# Mutations in a minibinder designed against the flagellar secretion chaperone FliS

Target, FliS from Candidatus Paracaedibacteraceae (possibly a single domain): MYNAQMRQYHKAEVVTASQMVQVAILLDHCAGLLRRAKVAIETKDYEQRHHCIDKVMVIISSIQSSLVVDRSPEIAEISAFFNNIVTFLLEVTLKEDTNLCEQVQIALSEMASIWRLADSHKSSPNKTDVSPVSDSMIMNI

Starting binder, 79 residues: DDDDIDLIDDLLELRGKLLEKIVEKAVEKIEKVADDDDGTDEKIEKLVKRAGRKIILKSQLFQILIILFIMFIKSKKND

Backbone model:
């Protein structure tokens, strides 16, 4: 009985919490891939650049597919962000723009932080936790 | 809830300050390039484009932060 209730609870909450945690983990991994892509551009390693950026594009596509677009304009705003990321990554590939690659890397890291903050707020609803993230975003300008 | 509304207003004000600071830094950087170099249009256009991309990304990220906070509040009330 306890195991059945735990599994049912975990299925409902883990799907929601797993999506938030999984998204954050995937976005941090994407930032790491883009750090390597920047180095690959600088060293003219076309195979490594393609590998890194292609993996980022696949991961972002997976995240967008997992977003439930069910008449929620809020989720559409999140999808619009990822659409801009994909557009910028295509430009990185075409122009070998390391500055844009770094801008995208930073944006994905900041999105991962936002996702983790939202998950942390769900587990521990302390309103002051939002302020430190907001200050960090300002300071990273 | 009045506390939640005040926090949202504070976040919106911080978004405005963020964007203003990005614009101020971009203008300062562009003016520096115009002074030091012969102010080639290509260099200035590149800096303006970079600033614009940064403004777009930071604005979207802050908007998404506000959206996720609102969605979390709605989730707590429904549960």
């Amino acid at each position: 009985m306890y195991n059945a209730q735990m599994r049912q609870y975990h299925k409902a909450e883990v799907v929601t919490a797993s999506q938030m945690v999984q998204v954050a983990i995937l976005l941090d991994h994407c930032a790491g891939l883009l750090r390597r892509a920047k180095v690959a551009i600088e060293t003219k390693d076309y195979e490594q650049r393609h590998h890194c950026i292609d993996k980022v594009m696949v991961i972002i596509s997976s995240i967008q597919s997992s977003l439930v677009v069910d008449r929620s304009p809020e989720i559409a705003e999140i999808s619009a962000f990822f659409n801009n990321i994909v557009t910028f990554l295509l430009e990185v590939t075409l122009k070998e723009d390391t500055n844009l690659c770094e801008q995208v890397q930073i944006a994905l890291s900041e999105m991962a932080s936002i996702w983790r903050l939202a998950d942390s707020h769900k587990s521990s609803p302390n309103k002051t936790d939002v302020s430190p993230v907001s200050d960090s975003m300002i300071m990273n300008i | 809830d009045d506390d939640d509304i005040d926090l949202i207003d504070d976040l919106l004000e911080l978004r405005g300050k963020l964007l203003e600071k990005i614009v101020e830094k971009a203008v300062e950087k562009i003016e520096k390039v115009a002074d030091d170099d012969d102010g080639t249009d290509e260099k200035i256009e590149k800096l303006v484009k970079r600033a614009g991309r940064k403004i777009i990304l930071k604005s979207q990220l802050f908007q998404i932060l506000i959206i996720l906070f609102i969605m979390f509040i709605k989730s707590k009330k429904n549960d």

In the starting model, the binder's second helix lay along a helical surface of FliS. The middle of this site was hydrophobic, formed by target Ile78, Phe81, Phe88, Ala107, Met111, Ile114, Trp115 and Ala118. Around it lay the target's acidic Glu74, Glu77, Glu91, Asp97 and Glu110, with Met137 contributing from near its C-terminus.

All structures and effects were computed, not measured by experiment. Each mutant was made from the running best, initially the starting binder, and compared with it.

## p.Ile22Phe, p.Leu57Ile, p.Lys58Ile and p.Phe62Tyr

Together, these four mutations were disfavored by the calculation and were not kept. Binder Leu57 had rested on target Phe81, Phe88, Gln103 and Ala107, binder Lys58 had formed a salt bridge with target Glu110, and binder Phe62 had touched target Met137. Binder Ile22 had no stable partner on FliS. The mutant could not be placed reliably on the target. Removing the Lys58 charge or reshaping Leu57 may have mattered, but neither was tested alone.

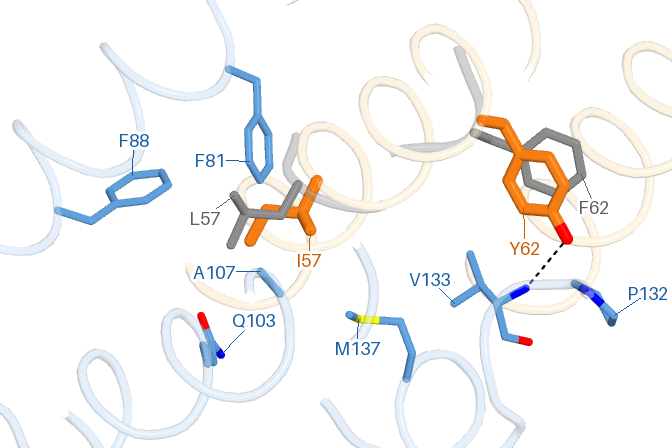
Binder p.Leu57Ile and p.Phe62Tyr with target Phe81, Phe88, Gln103, Ala107 and Met137, showing old side chains in gray, new ones in orange and target residues in blue. Dashes in these pictures mark polar contacts in a single prediction; a bond that most other predictions lack is treated as absent in the text.

## p.Arg50Gln

The p.Arg50Gln mutation left the modelled interface about as good as before and was not adopted. Like the arginine, binder Gln50 lay against target Asn99 and made a hydrogen bond involving backbone with target Gln103. These contacts apparently did not require a positive charge.

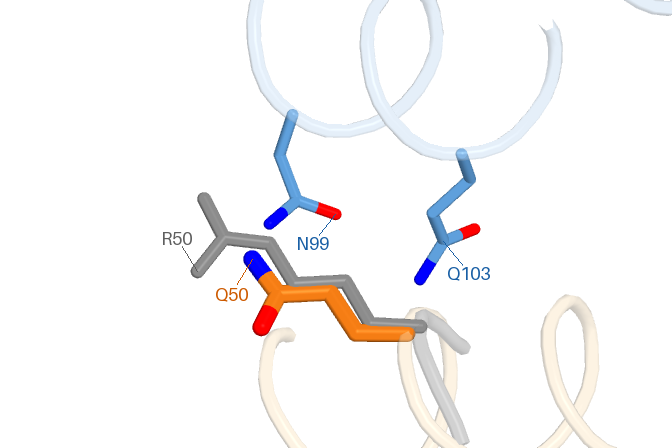
Binder p.Arg50Gln beside target Asn99 and Gln103.

## p.Phe62Tyr

On its own, p.Phe62Tyr was computed to be neutral, and the starting binder remained the running best. Binder Phe62 had packed against target Met137, whereas the tyrosine only grazed target Ile138. Its added hydroxyl found no hydrogen-bond partner on the target in this model.

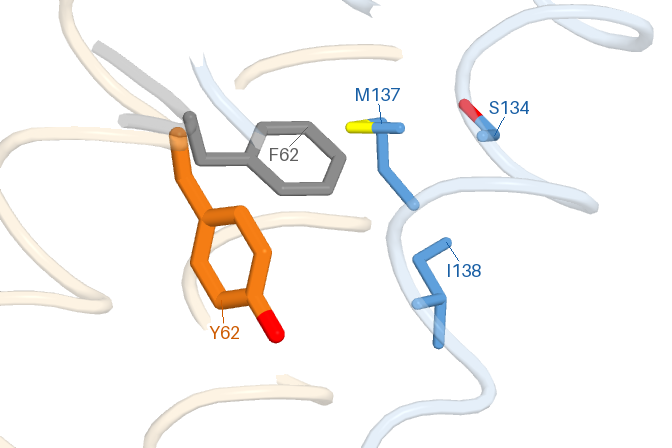
Binder p.Phe62Tyr near target Ser134, Met137 and Ile138.

## p.Ile56Phe

The calculation neither favored nor disfavored p.Ile56Phe, which was set aside. Binder Ile56 had scarcely reached target Asn84, while the larger phenylalanine packed against both Asn84 and Phe88. This extra contact brought no evident benefit in the starting binder.

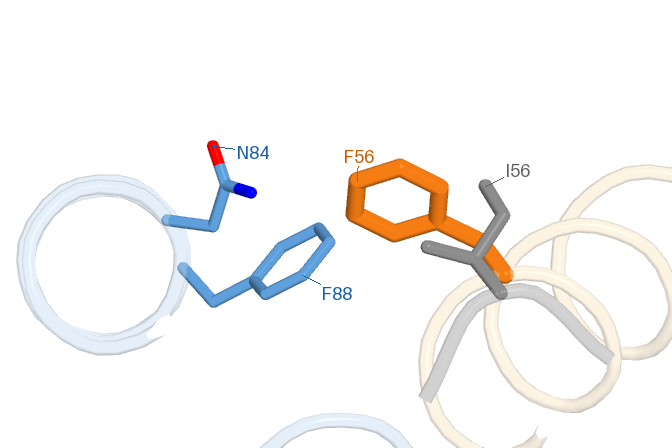
Binder p.Ile56Phe with target Asn84 and Phe88.

## p.Gln63Lys

With p.Gln63Lys, the modelled interaction was essentially unchanged, so the running best stood. Binder Gln63 had made no lasting contact, and the lysine formed a salt bridge with target Glu77. The charges were complementary, but ion pairs at an interface's edge compete with water, which may explain the lack of gain.

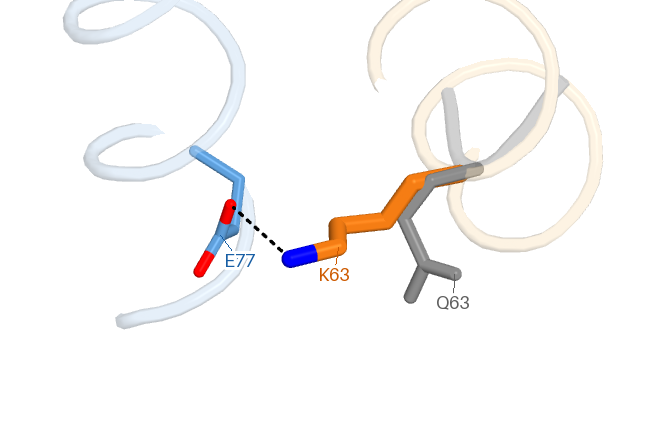
Binder p.Gln63Lys next to target Glu77.

## p.Leu68Gln

The p.Leu68Gln mutation was expected to hurt greatly and was discarded. Binder Leu68 had sat against target Trp115 and Ala118, and with glutamine no dependable binding arrangement emerged. The two side chains are similar in size, so the likely cause was a polar amide on a surface that suited a nonpolar, aliphatic group.

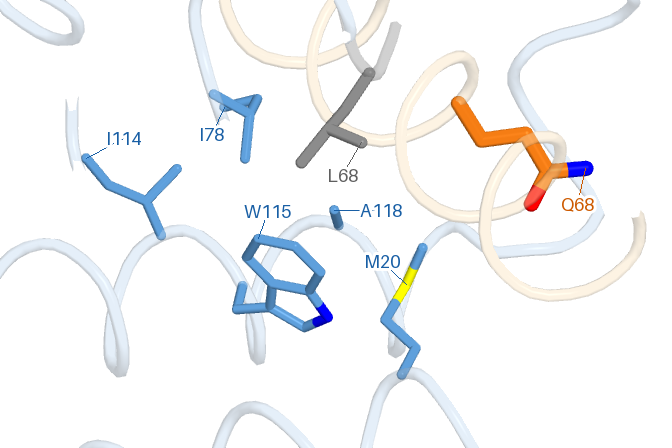
Binder p.Leu68Gln among target Met20, Ile78, Ile114, Trp115 and Ala118.

## p.Phe62Trp

No appreciable change was computed for p.Phe62Trp, and it was not retained. Binder Trp62 merely brushed target Met137, on which the phenylalanine had packed. A larger ring thus seemed to be tolerated without offering a better fit.

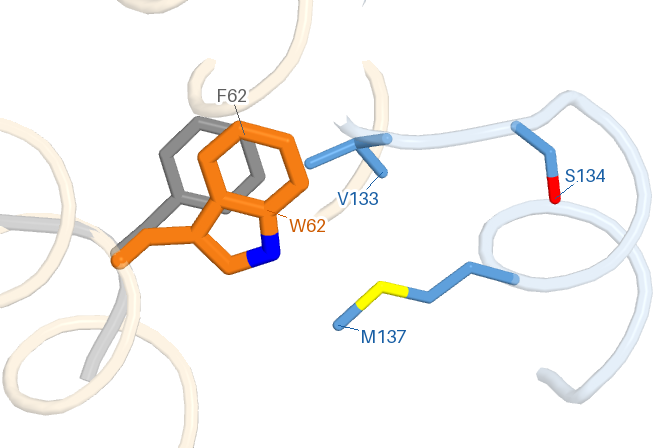
Binder p.Phe62Trp near target Val133, Ser134 and Met137.

## p.Lys25Leu

In the first helix, p.Lys25Leu was expected neither to help nor to hurt, and it was dropped. Binder Lys25 had no persistent contact, whereas leucine met the target's terminal Ile141. Binder Leu14 and Phe62 also reached target Val133. Lysine itself touched Ile141 in several other mutants, suggesting that this contact did not call for leucine.

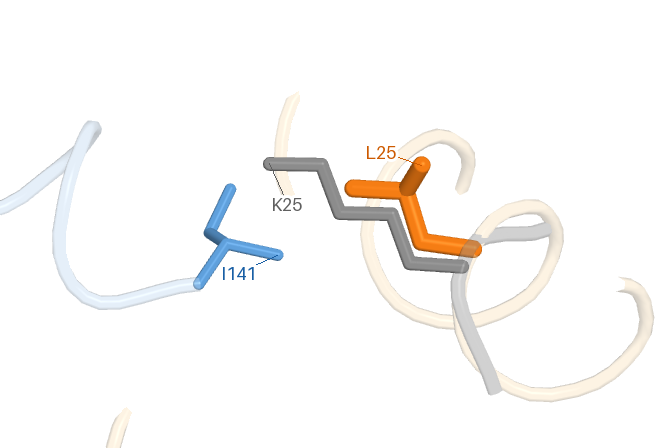
Binder p.Lys25Leu beside target Ile141.

## p.Arg50Gln, p.Leu61Ile, p.Gln63Lys and p.Ile64Val

The modelled interface improved with this set of four, which became the running best. Binder Ile61 kept the leucine's contacts with target Phe81, Ala107, Glu110, Met111 and Ile114, and added Met137. The smaller binder Val64 stayed on target Ile78 and Met111 but lost Phe81. Binder Gln50 preserved the arginine's contacts, and binder Lys63 again paired with target Glu77.

Because the mutations at 50 and 63 had each been neutral alone, a better hydrophobic fit at 61 and 64 was a plausible explanation. Those two were never isolated, however, and the benefit may have required the combination.

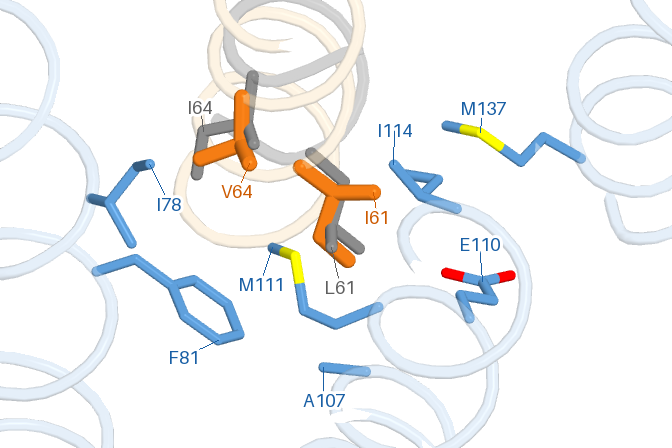
Binder p.Leu61Ile and p.Ile64Val against target Ile78, Phe81, Ala107, Glu110, Met111, Ile114 and Met137.

## p.Phe72Leu

The calculation favored p.Phe72Leu, and it was carried forward. In the running best, binder Phe72 had packed only on target Lys122, while leucine reached Ala118 and His121 as well. The smaller, more flexible side chain probably settled more closely against this target helix. Elsewhere, binder Leu11 gained contact with target Val130, and binder Val64 with target Ile114.

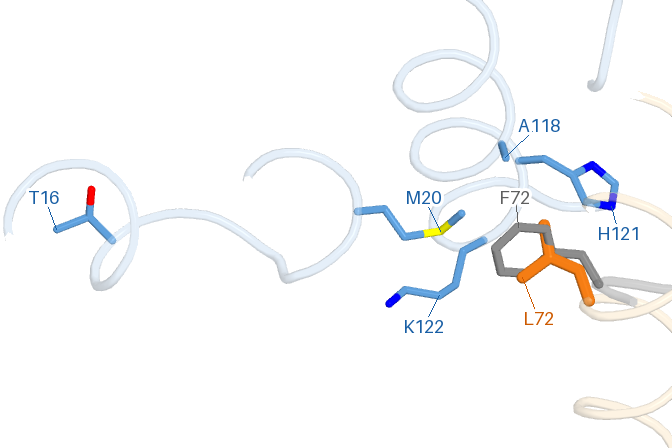
Binder p.Phe72Leu with target Ala118, His121 and Lys122.

## p.Leu18Asn

With p.Leu18Asn, the modelled interaction got weaker, so leucine was retained. Binder Leu18, in the first helix, had packed on target Met137 and Ile141, but asparagine only skimmed Met137 and Ile138. The contact of binder Leu11 with target Val130 disappeared, as did a hydrogen bond from binder Lys54 to the backbone of target Asn140. A short polar side chain was presumably ill suited to holding the target's hydrophobic C-terminal segment.

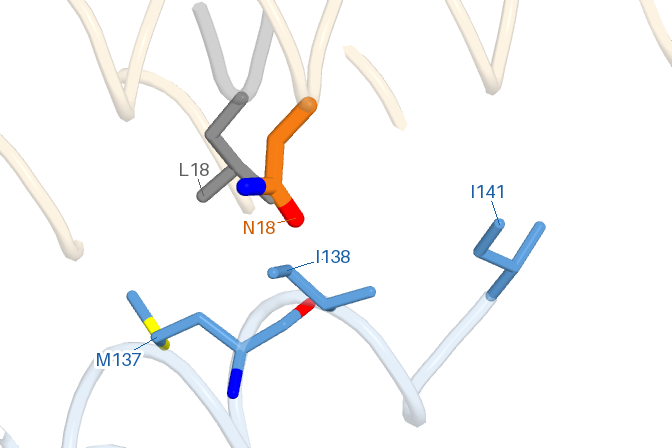
Binder p.Leu18Asn near target Met137, Ile138 and Ile141.

## p.Leu14Met, p.Gln50Trp, p.Arg53Glu and p.Met71Gln

This combination was computed to be strongly unfavorable and was rejected. Binder Arg53 had formed salt bridges with target Glu91 and Asp97. Glutamate still lay on target Phe88 and Leu100, but it put a negative charge beside both acids. Binder Trp50 touched target Gln103 but no longer Asn99, and binder Gln71 largely lost the methionine's packing on target Glu74. At binder position 14, contact shifted from target Ser134 to Ser131 and Pro132.

Charge repulsion at position 53 was the most plausible cause, although the four mutations were not separated. A new salt bridge between binder Lys49 and target Asp97 did not make up the loss.

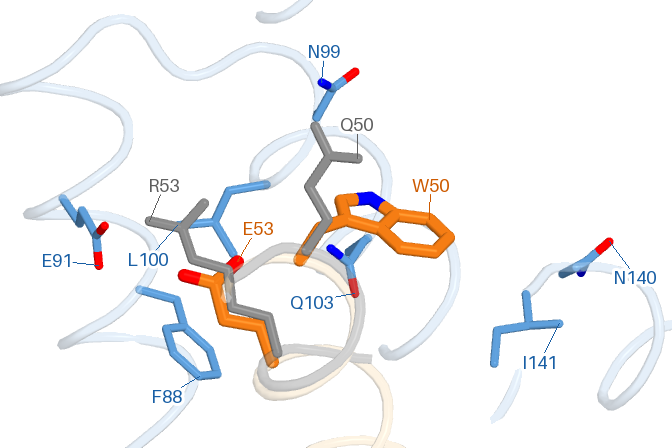
Binder p.Arg53Glu and p.Gln50Trp with target Phe88, Glu91, Asn99, Leu100 and Gln103.

## p.Phe69Val

The modelled interface deteriorated with p.Phe69Val, and the running best was unchanged. Binder Phe69 had spanned target Leu117, Ala118, His121 and Thr128, whereas valine made no consistent contact. Binder Leu11 and Leu18 also lost their packing on target Val130 and Met137, respectively. Valine is hydrophobic but was probably too short to reach this surface.

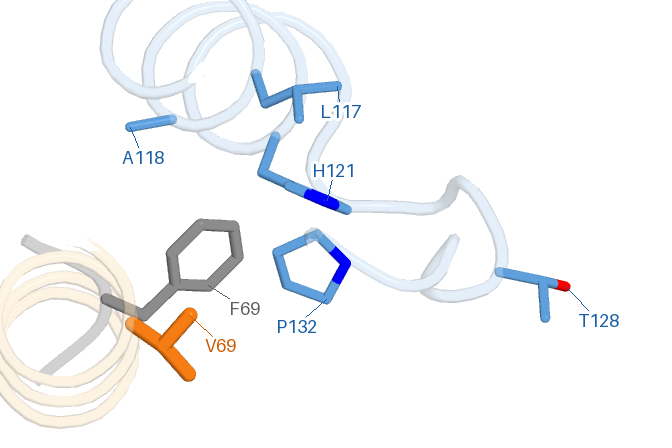
Binder p.Phe69Val with target Leu117, Ala118, His121, Thr128 and Pro132.

## p.Ile56Phe in the Leu72 background

Introduced into the current running best, p.Ile56Phe was computed to be favorable and was kept. As before, binder Phe56 turned a marginal contact with target Asn84 into packing on Asn84 and Phe88. Farther along the helix, binder Val64, Ile70 and Met71 gained contacts with target Phe81, Glu74 and Ile75, respectively, although binder Gln60 lost its hydrogen bond to target Asn84.

The ring's own contacts did not explain why it had been neutral earlier. The intervening mutations may have allowed the helix to seat differently.

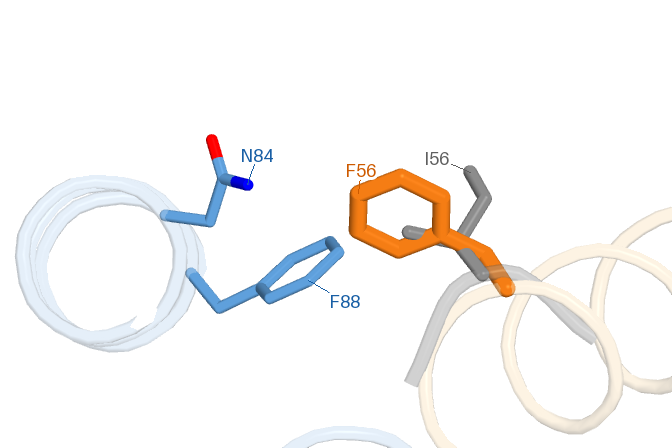
Binder p.Ile56Phe alongside target Asn84 and Phe88.

## p.Leu14Phe, p.Gln50Glu, p.Phe56Ser and p.Leu68Tyr

These four mutations were heavily disfavored by the calculation, and none was taken forward. Binder Leu68 had packed on target Ile114, Trp115 and Ala118, binder Phe56 on target Asn84 and Phe88, and binder Gln50 on target Asn99. Binder Leu14 had only lightly touched the target. No trustworthy placement was obtained for the mutant.

Serine removed the ring at 56, and glutamate added negative charge near an acidic region of FliS. Tyrosine may have been too bulky or polar at 68, where glutamine had also fared badly. The individual contributions remained unknown.

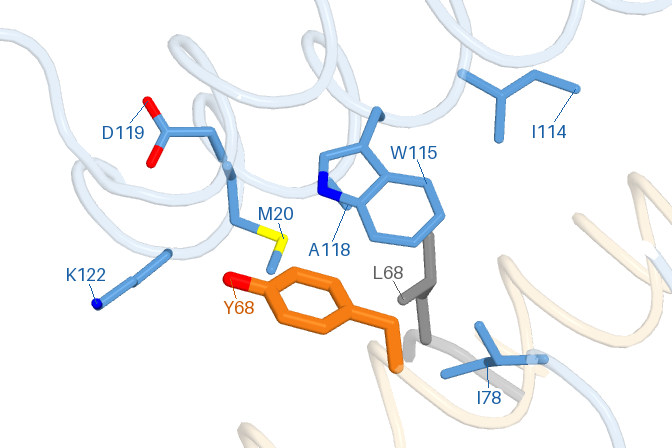
Binder p.Leu68Tyr among target Met20, Ile78, Ile114, Trp115 and Ala118.

## p.Ile70Lys

The p.Ile70Lys mutation made little difference in the calculation and was not incorporated. Binder Ile70 had leaned on target Glu74. Lysine gave up that contact and, despite its complementary charge, formed no stable salt bridge. The position therefore appeared peripheral.

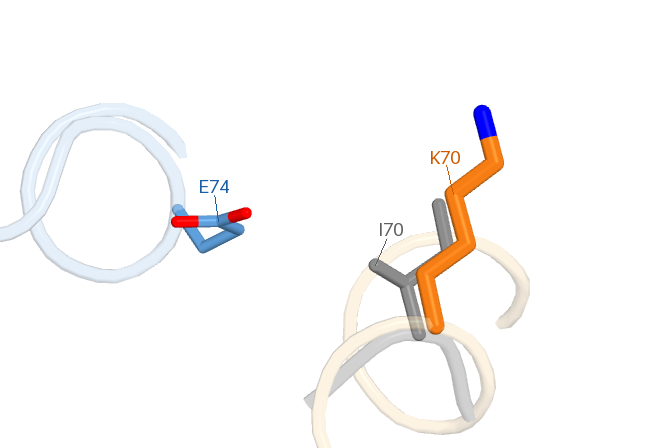
Binder p.Ile70Lys near target Glu74.

## p.Phe62Tyr in the Phe56 background

Here the modelled interaction got stronger with p.Phe62Tyr, and the mutant became the running best. Binder Tyr62 preserved the phenylalanine's packing on target Met137 and added a hydrogen bond to that residue's backbone. Binder Leu11, Leu14 and Leu18 gained contacts with target Val133, Met137 and Ile141, respectively, while binder Lys58 lost its hydrogen bond to the Met137 backbone.

Tyrosine had made no such bond in the starting binder, where it was neutral. Its benefit thus seemed to depend on the target's C-terminal segment lying within reach of the hydroxyl.

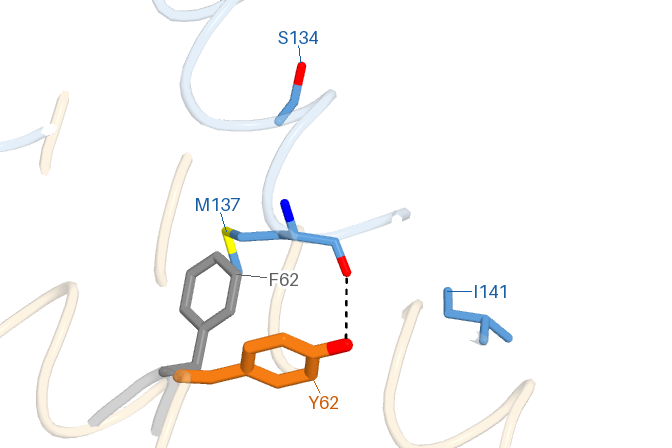
Binder p.Phe62Tyr with target Ser134, Met137 and Ile141.

## The resulting design

Best binder overall: DDDDIDLIDDLLELRGKLLEKIVEKAVEKIEKVADDDDGTDEKIEKLVKQAGRKIFLKSQIYKVLIILFIMLIKSKKND

This design carried p.Arg50Gln, p.Ile56Phe, p.Leu61Ile, p.Phe62Tyr, p.Gln63Lys, p.Ile64Val and p.Phe72Leu. The calculation favored it over the starting binder by a wide margin, and its interface was predicted with confidence.

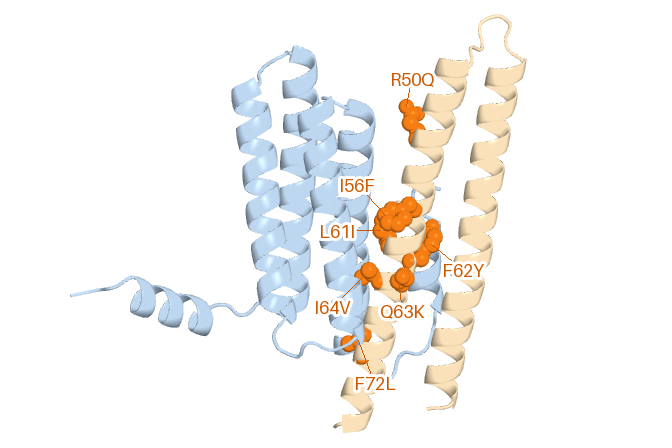
The whole final complex, with the target in pale blue, the binder in pale orange and the side chains that differ from the start as orange spheres.

## What the predictions favored against FliS

The predictions favored a helix with a continuous hydrophobic face. Aliphatic binder residues Leu57, Ile61, Val64, Leu65 and Leu68 covered the target surface running from Phe88 through Phe81, Met111 and Ile114 to Trp115. Size preferences were local: leucine was preferred to phenylalanine at binder position 72, but phenylalanine to valine at 69, both near target His121.

The target's C-terminal segment provided a second patch, met by nonpolar first-helix residues, notably binder Leu18, and by binder Tyr62 with its hydrogen bond. Both Tyr62 and Phe56, the latter beside target Phe88, were favored only after other mutations, so neutral changes merited retesting.

Around the core, basic binder residues matched target acids: Arg53 with Glu91 and Asp97, Lys58 with Glu110, and Lys63 with Glu77. Adding a lysine alone at 63 or 70 was nevertheless neutral. The clearest changes to avoid were a polar residue at binder position 68 or 18 and a short one at 69. Negative charge at 53 was also suspect, although it was tested only in combination.